# A two-helix minibinder against a Campylobacter ribonuclease

An exposed phenylalanine, followed along its helix by arginines and lysines, marked this site on an RNB domain-containing ribonuclease from Campylobacter. It offered a binder an oily surface right beside positive charge. The structures and binding effects described here were computed, and none was measured.

Target: HFTSPIRRYSDLTLHRLLKAKLRNDEKFFNYLLLNIESTCSNLSELEREADRVAFDFMDRKFARWAKERVGQRFNAYISENQNVAVARLDDEIKGARIFLGAYCVNLLQKVIVEITDVNIATAEIFGKVVKKIDV

Starting binder, 66 residues: QNYEKIEKEYKKIAKKSLKILEKKLLKKYGKKSKKERKKVKRFMKLLRLLFAEIIPDIIEQKKENQ

The predicted pose of the binder on its target:
């Protein structure tokens, strides 16, 4: 099982809609549309979903940028370190999430990361720590 | 494999699906006020932009996994 810390509303929704329509499963297709409608049960939820969609869009732009730069190294800092270490770029491009896997690192620790792979379909950027920067 | 044909089909499915969703959301919220209608329109605009990005991404990954 591939451990992915990102689960995007739009990816899951689009994949399910495509699968249902390609199989001519109109009942399941309509169920998925009702599920989307119920997720937006009030205007506050609709605004939150719009914000999530905007973040998903940015993640996809970051993934496309990173795909061209596999093997390259960037300044970053550790933003998550419990189950899967995650770095955020702090270079010419700021904020992109780089999934590192299991590392012994501290939150906010500055690192040099190398981008090792990108899954464009899921907008996930993978990398490794090349160097830990004290202070 | 004809990835251009597959991509066009995915775009058609997405377009139809989002049209249905927008109609349902406008029926639920858009008749009550201009403010509510504006929120539905913003959500749908962002979702359309996102789906336009996801589809080529799916196709690119399929080519790489070939």

That phenylalanine was target Phe57. The binder's second helix lay along it, from target Leu43 toward Arg64, while its first helix met target Phe29, Leu33 and Glu37. Each mutant of the binder was built on and compared with the reference, meaning the best design up to then.

## p.Tyr10Phe

The p.Tyr10Phe change was predicted to be tolerated, with about the same binding. Without its hydroxyl, this first-helix ring moved from target Leu18 to Leu17, Asp25 and Phe29, apparently trading one patch for a comparable one. Tyr10 was retained.

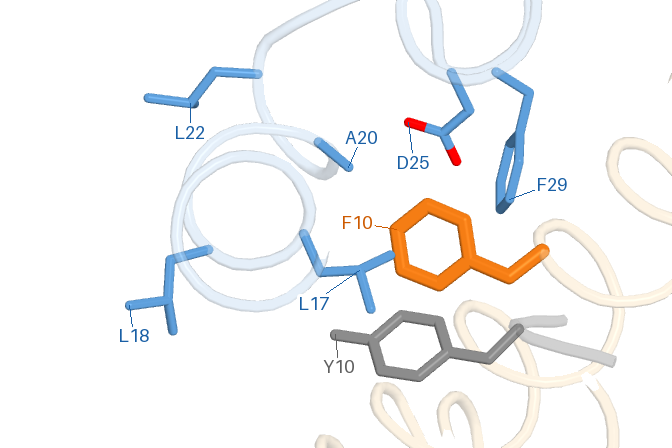
p.Tyr10Phe near target Leu18, Asp25 and Phe29, with the old side chain gray, the new one orange and target residues blue. Throughout, dashed lines are the polar contacts of just the one model drawn; the text follows the consensus of the predictions, so the two can differ.

## p.Lys24Gln/p.Lys39Tyr/p.Asp57Leu

This mutant was predicted to bind worse and could not be placed reliably. In the reference, binder Lys39 had formed a salt bridge with target Glu47, and binder Asp57 with target Arg60 and Arg64; binder Lys24 had only grazed the surface. Neutral replacements could not make those ion pairs, a plausible cause.

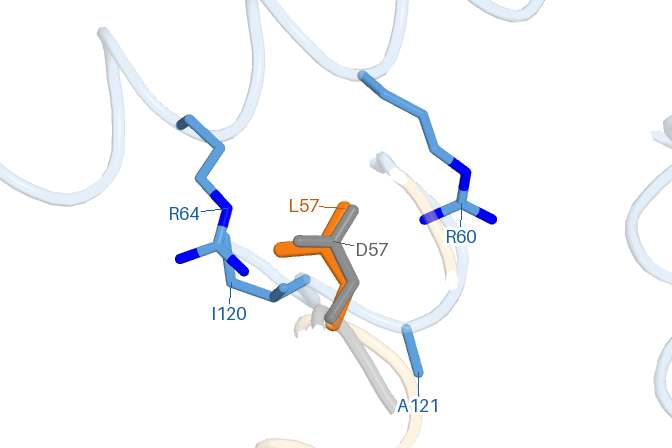
p.Asp57Leu, overlaid on the earlier pose, beside target Arg60, Arg64 and Ile120.

## p.Ala14Asn/p.Lys24Arg/p.Phe51Met

Together these changes were predicted to be advantageous, and the mutant became the reference. Binder Arg24 formed a salt bridge with target Glu37, which lysine had hardly reached. Binder Asn14 and Met51 both met target Phe29, whereas Ala14 had made little contact and Phe51 had rested on target Ser10 and Leu14. Either the ion pair or the gathering around Phe29 could have helped.

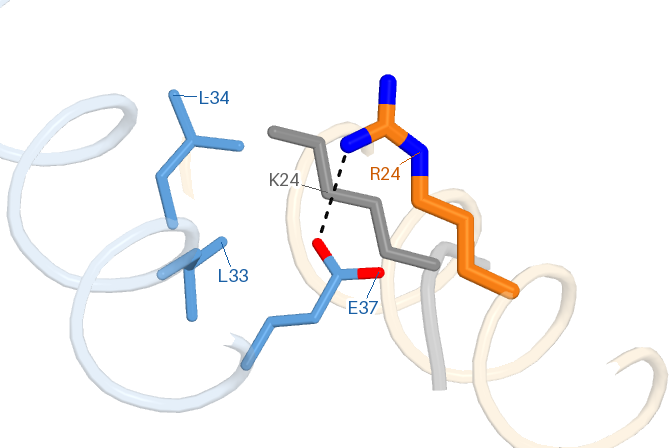
p.Lys24Arg beside target Leu33, Leu34 and Glu37.

## p.Ile13Val/p.Arg24Lys/p.Asp57Lys

A much weaker binder was expected from this combination, whose placement was uncertain. Binder Ile13, previously against target Glu26 and Phe29, was shortened, and binder position 24 reverted to lysine. The likeliest culprit was binder Lys57, which put a positive charge where aspartate had paired with target Arg60 and Arg64.

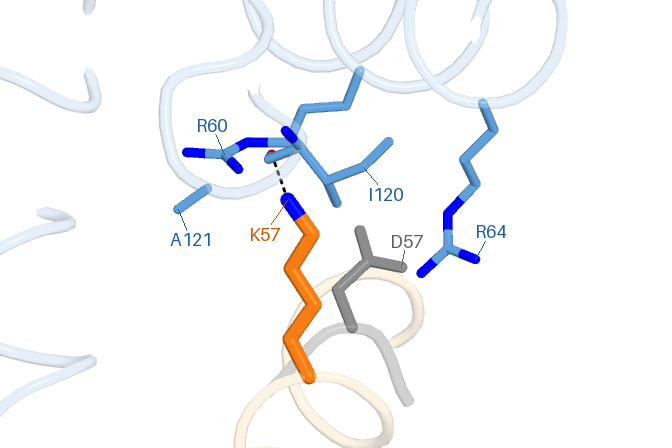
p.Asp57Lys beside target Arg60, Arg64 and Ile120.

## p.Tyr10Leu/p.Arg24Ile/p.Leu50Gln

This mutant was predicted to bind far worse, with no dependable pose. It removed the groups that had linked binder Tyr10 to the backbone of target Asn24 and binder Arg24 to target Glu37. It also put a polar amide where binder Leu50 had nestled among target Val53, Asp56 and Phe57. Any of these could have contributed.

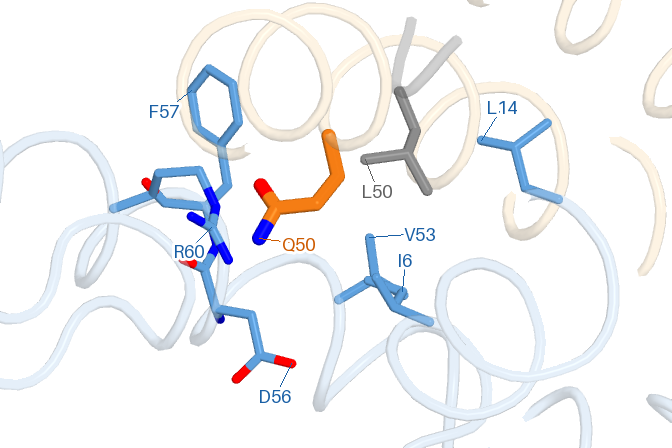
p.Leu50Gln among target Val53, Asp56 and Phe57.

## p.Tyr3Phe/p.Glu36Gly/p.Gln61Ile

These changes were predicted to be strongly advantageous and were carried forward. Binder position 3 stayed off the interface, and binder Gly36 gave up most of the glutamate's contact with target Leu43. Binder Ile61 kept contact with target Ala121 but lost the glutamine's hydrogen bond to the backbone of target Ile120. A nonpolar side chain may have suited that loop, but the contacts did not explain so large a gain.

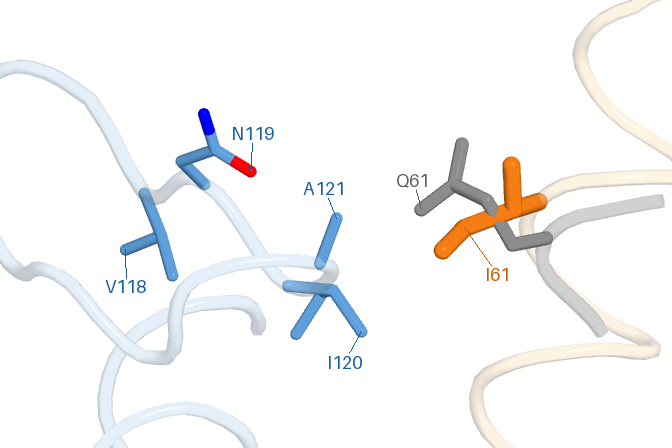
p.Gln61Ile beside target Ile120 and Ala121.

## p.Ile13Gln/p.Leu46Asp/p.Glu53Gln

The prediction for this trio was severely damaging, and no trustworthy pose emerged. Binder Leu46 had covered target Ala50, Val53 and Ala54, where burying a carboxylate would probably be costly. Binder Glu53 also lost the charge that had paired with target Lys61 and Arg64, and binder Ile13, beside target Lys21 and Phe29, became polar.

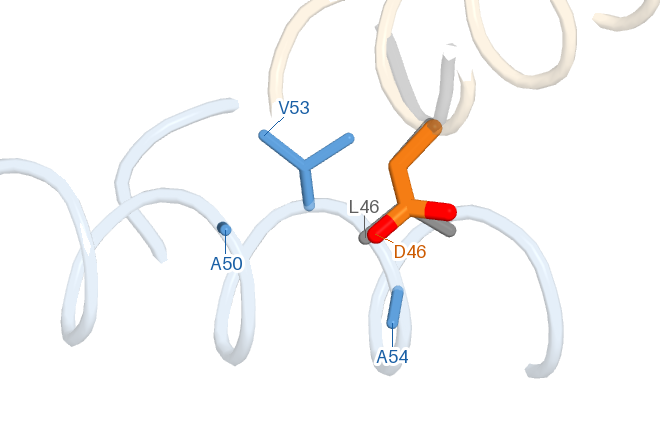
p.Leu46Asp, overlaid on the earlier pose, facing target Ala50, Val53 and Ala54.

## p.Asn14Val/p.Ser17Gln/p.Pro56Leu

Expected to be a stronger binder, this mutant became the reference. Binder Val14 rested on target Phe29, which the asparagine had by then only brushed. Binder Gln17 kept the serine's contact with target Leu33 but not with Phe29, and binder Leu56 lay against target Arg64 more fully than proline had. Removing a proline may also have steadied the second helix, though the changes were not separated.

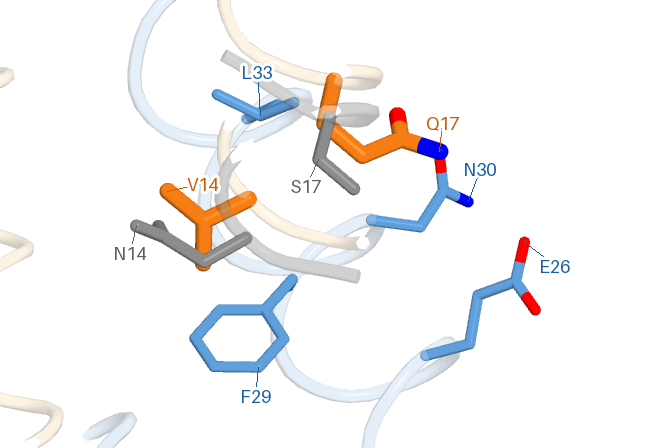
p.Ser17Gln and p.Asn14Val near target Phe29, Asn30 and Leu33.

## p.Leu21Met

On its own, p.Leu21Met was predicted to be advantageous, and it was kept. Leucine had touched target Glu37; the longer, flexible methionine reached target Leu33 as well. Binder Leu47 and Met51 also closed on Leu33, and binder Ile58 met target Phe28. This suggested a tighter nonpolar cluster shared by both binder helices.

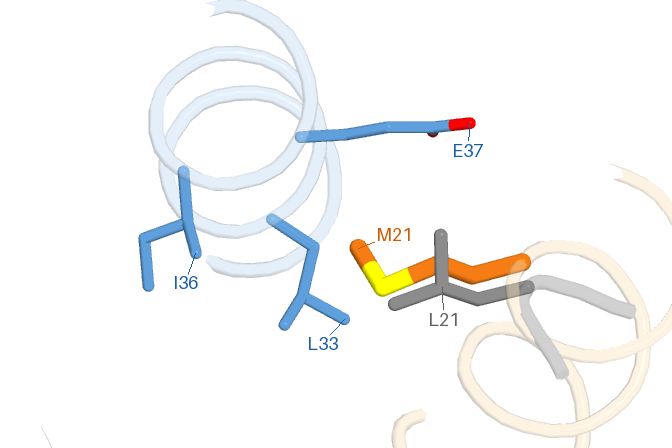
p.Leu21Met beside target Leu33, Ile36 and Glu37.

## p.Val40Ala

The p.Val40Ala mutant was predicted to bind worse. Both side chains at this second-helix position merely skimmed target Leu46, so the contacts offered no explanation.

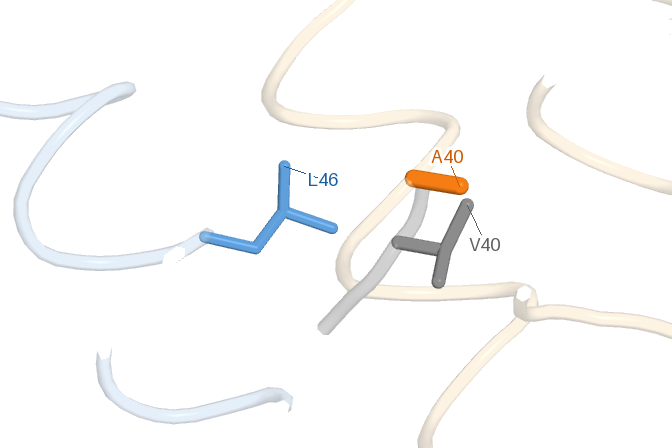
p.Val40Ala near target Leu46.

## p.Val14Met/p.Leu46Val/p.Asp57Trp

This set was predicted to be highly damaging. Binder Met14 still met target Phe29, and binder Val46 still covered target Ala50 and Ala54, adding Val53. Binder Trp57 lay on target Arg60, Arg64 and Ile120 and hydrogen-bonded to the Arg60 backbone, but the aspartate's salt bridges were gone. Added bulk apparently could not replace charge pairing, although the other changes may have shared the blame.

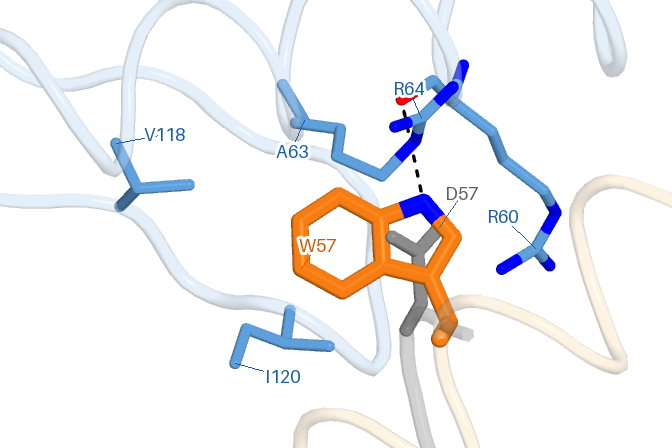
p.Asp57Trp against target Arg60, Arg64 and Ile120.

## p.Gln17Asp

A weaker binder was expected from p.Gln17Asp. Glutamine had lain against target Asn30 and Leu33, whereas aspartate only grazed target Tyr9 in a shifted pose. Binder Tyr10 lost its hold on target Asp25 and Phe29. Since serine and glutamine had both been accommodated here, negative charge beside a nonpolar patch seemed a likelier problem than length.

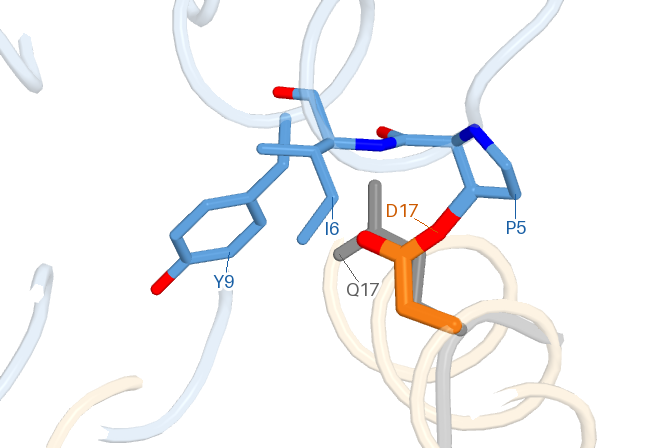
p.Gln17Asp near target Pro5, Ile6 and Tyr9, with the old binder overlaid on the new pose.

## p.Leu18Tyr/p.Leu46Met/p.Leu50Phe

Replacing these leucines was predicted to make binding much worse, and the complex could not be modelled with confidence. Binder Leu18 had touched target Leu33, binder Leu46 the target's Ala50 and Ala54, and binder Leu50 the hollow beside target Phe57. The longer or aromatic replacements may have crowded surfaces that were already closely fitted.

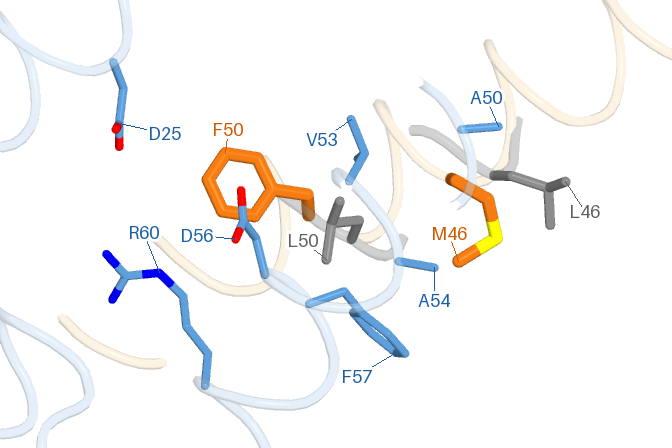
p.Leu50Phe and p.Leu46Met near target Ala50, Val53, Ala54 and Phe57.

## p.Ile13Lys/p.Leu46Phe/p.Met51Ile

This mutant was expected to be a far weaker binder. Binder Lys13 gained a salt bridge with target Glu26, but binder Phe46 slid from target Ala50 toward Val53. Binder Ile51 scarcely reached the surface, where methionine had spanned target Phe29, Leu32 and Leu33, and binder Leu47 also left Leu33. The new ion pair seemingly did not offset the disturbed nonpolar packing.

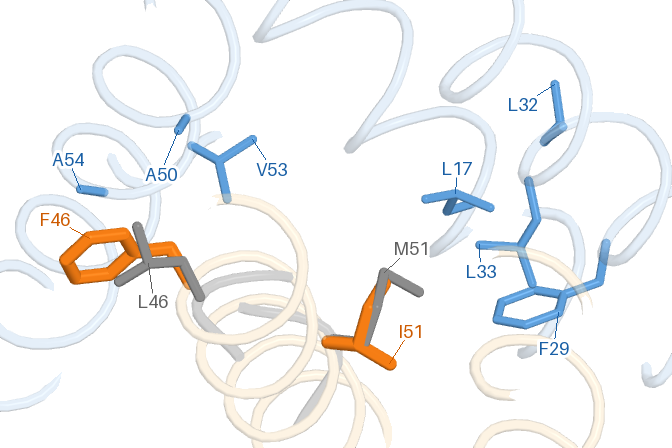
p.Leu46Phe and p.Met51Ile with target Phe29, Leu32, Leu33, Val53 and Ala54.

## p.Arg24Asn/p.Tyr29Ser/p.Leu46Phe

Much worse binding was predicted for this combination. Binder Tyr29 had hydrogen-bonded to the backbone of target Cys40, Ser41 and Asn42, a loop that the short serine could not grip. Binder Asn24 reduced the salt bridge with target Glu37 to a hydrogen bond, and binder Phe46 again left target Ala50. The lost loop anchor was a plausible, but not isolated, cause.

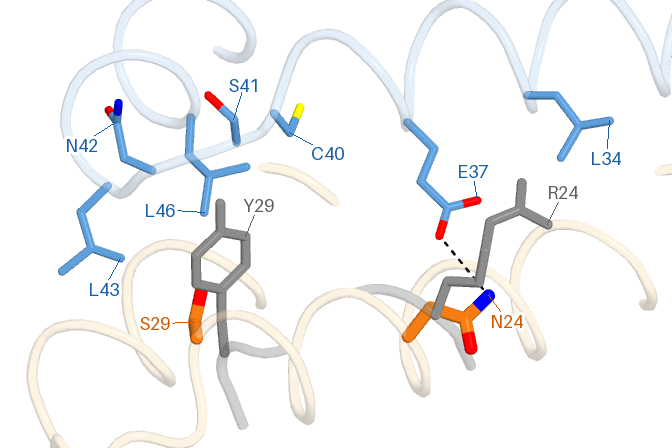
p.Tyr29Ser and p.Arg24Asn near target Glu37, Cys40, Ser41 and Asn42.

## p.Arg24Pro/p.Val40Ile/p.Arg42Lys

These changes were predicted to be very damaging. Binder Pro24 lost the salt bridge with target Glu37 and may have distorted the first helix. Binder Lys42 did not sustain the arginine's pairing with target Asp51, while binder Ile40, like valine, only brushed target Leu46. The pose moved, taking binder Tyr10 off target Asp25 and Phe29.

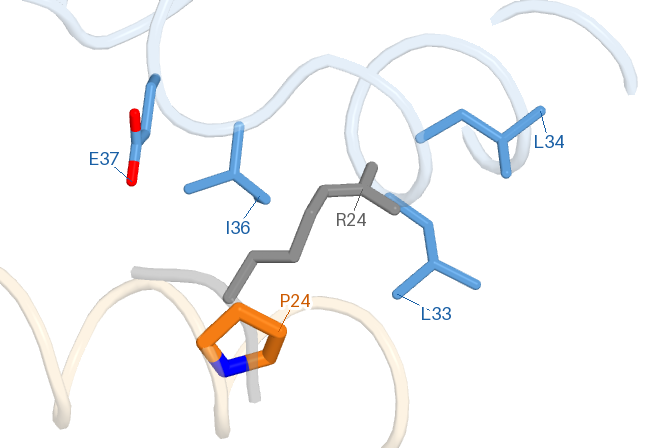
p.Arg24Pro near target Leu33 and Glu37.

## p.Arg24Phe

With p.Arg24Phe alone, the design was predicted to bind far worse. The ring lay on target Leu33 and Glu37 but could not form the salt bridge. The pose shifted, and binder Tyr10, Ile13 and Gln17 parted from target Phe29, Glu26 and Asn30, respectively. Arginine therefore seemed to help hold the first helix in register, and it was retained.

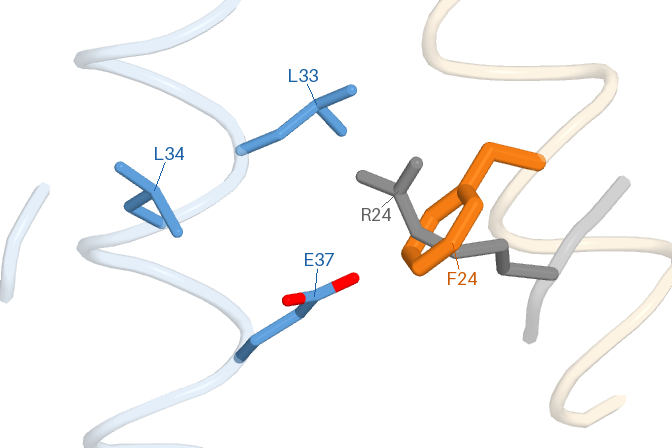
p.Arg24Phe beside target Leu33, Leu34 and Glu37.

## The resulting design

The best design was the p.Leu21Met mutant, which differed from the start by p.Tyr3Phe/p.Ala14Val/p.Ser17Gln/p.Leu21Met/p.Lys24Arg/p.Glu36Gly/p.Phe51Met/p.Pro56Leu/p.Gln61Ile. It was predicted to bind far better than the starting binder, with a confidently modelled interface.

Final sequence: QNFEKIEKEYKKIVKKQLKIMEKRLLKKYGKKSKKGRKKVKRFMKLLRLLMAEIILDIIEIKKENQ

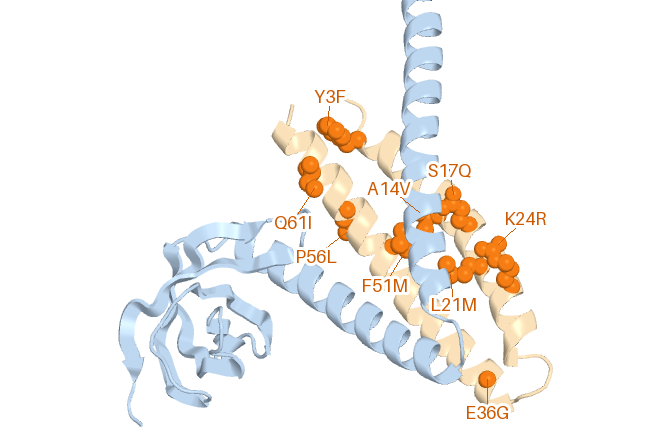
The final complex, with the target pale blue, the binder pale orange and side chains that differ from the start as orange spheres.

## What the predictions favored

The predictions favored close nonpolar packing held by paired charges. Around target Phe29 and Leu33, the preferred binder had Val14, Leu18, Leu47 and flexible methionines at 21 and 51, with neutral Gln17 alongside. Along target Ala50, Val53, Ala54 and Phe57, it kept Phe43 and leucines at 46 and 50, and its Ile61 covered target Ile120 and Ala121.

The best-supported charge was binder Arg24, facing target Glu37. Evidence from combined changes also favored acidic binder residues at 53 and 57 against target Arg60 and Arg64, binder Lys39 and Arg42 against target Glu47 and Asp51, and binder Tyr29 reaching the target's Cys40 to Asn42 backbone.

Single changes argued against aspartate at binder position 17, phenylalanine at 24 and alanine at 40. Every mutant that replaced binder Leu46, Leu50 or Asp57 was also predicted to bind worse, though always in company with other changes, so the predictions favored leaving those residues in place.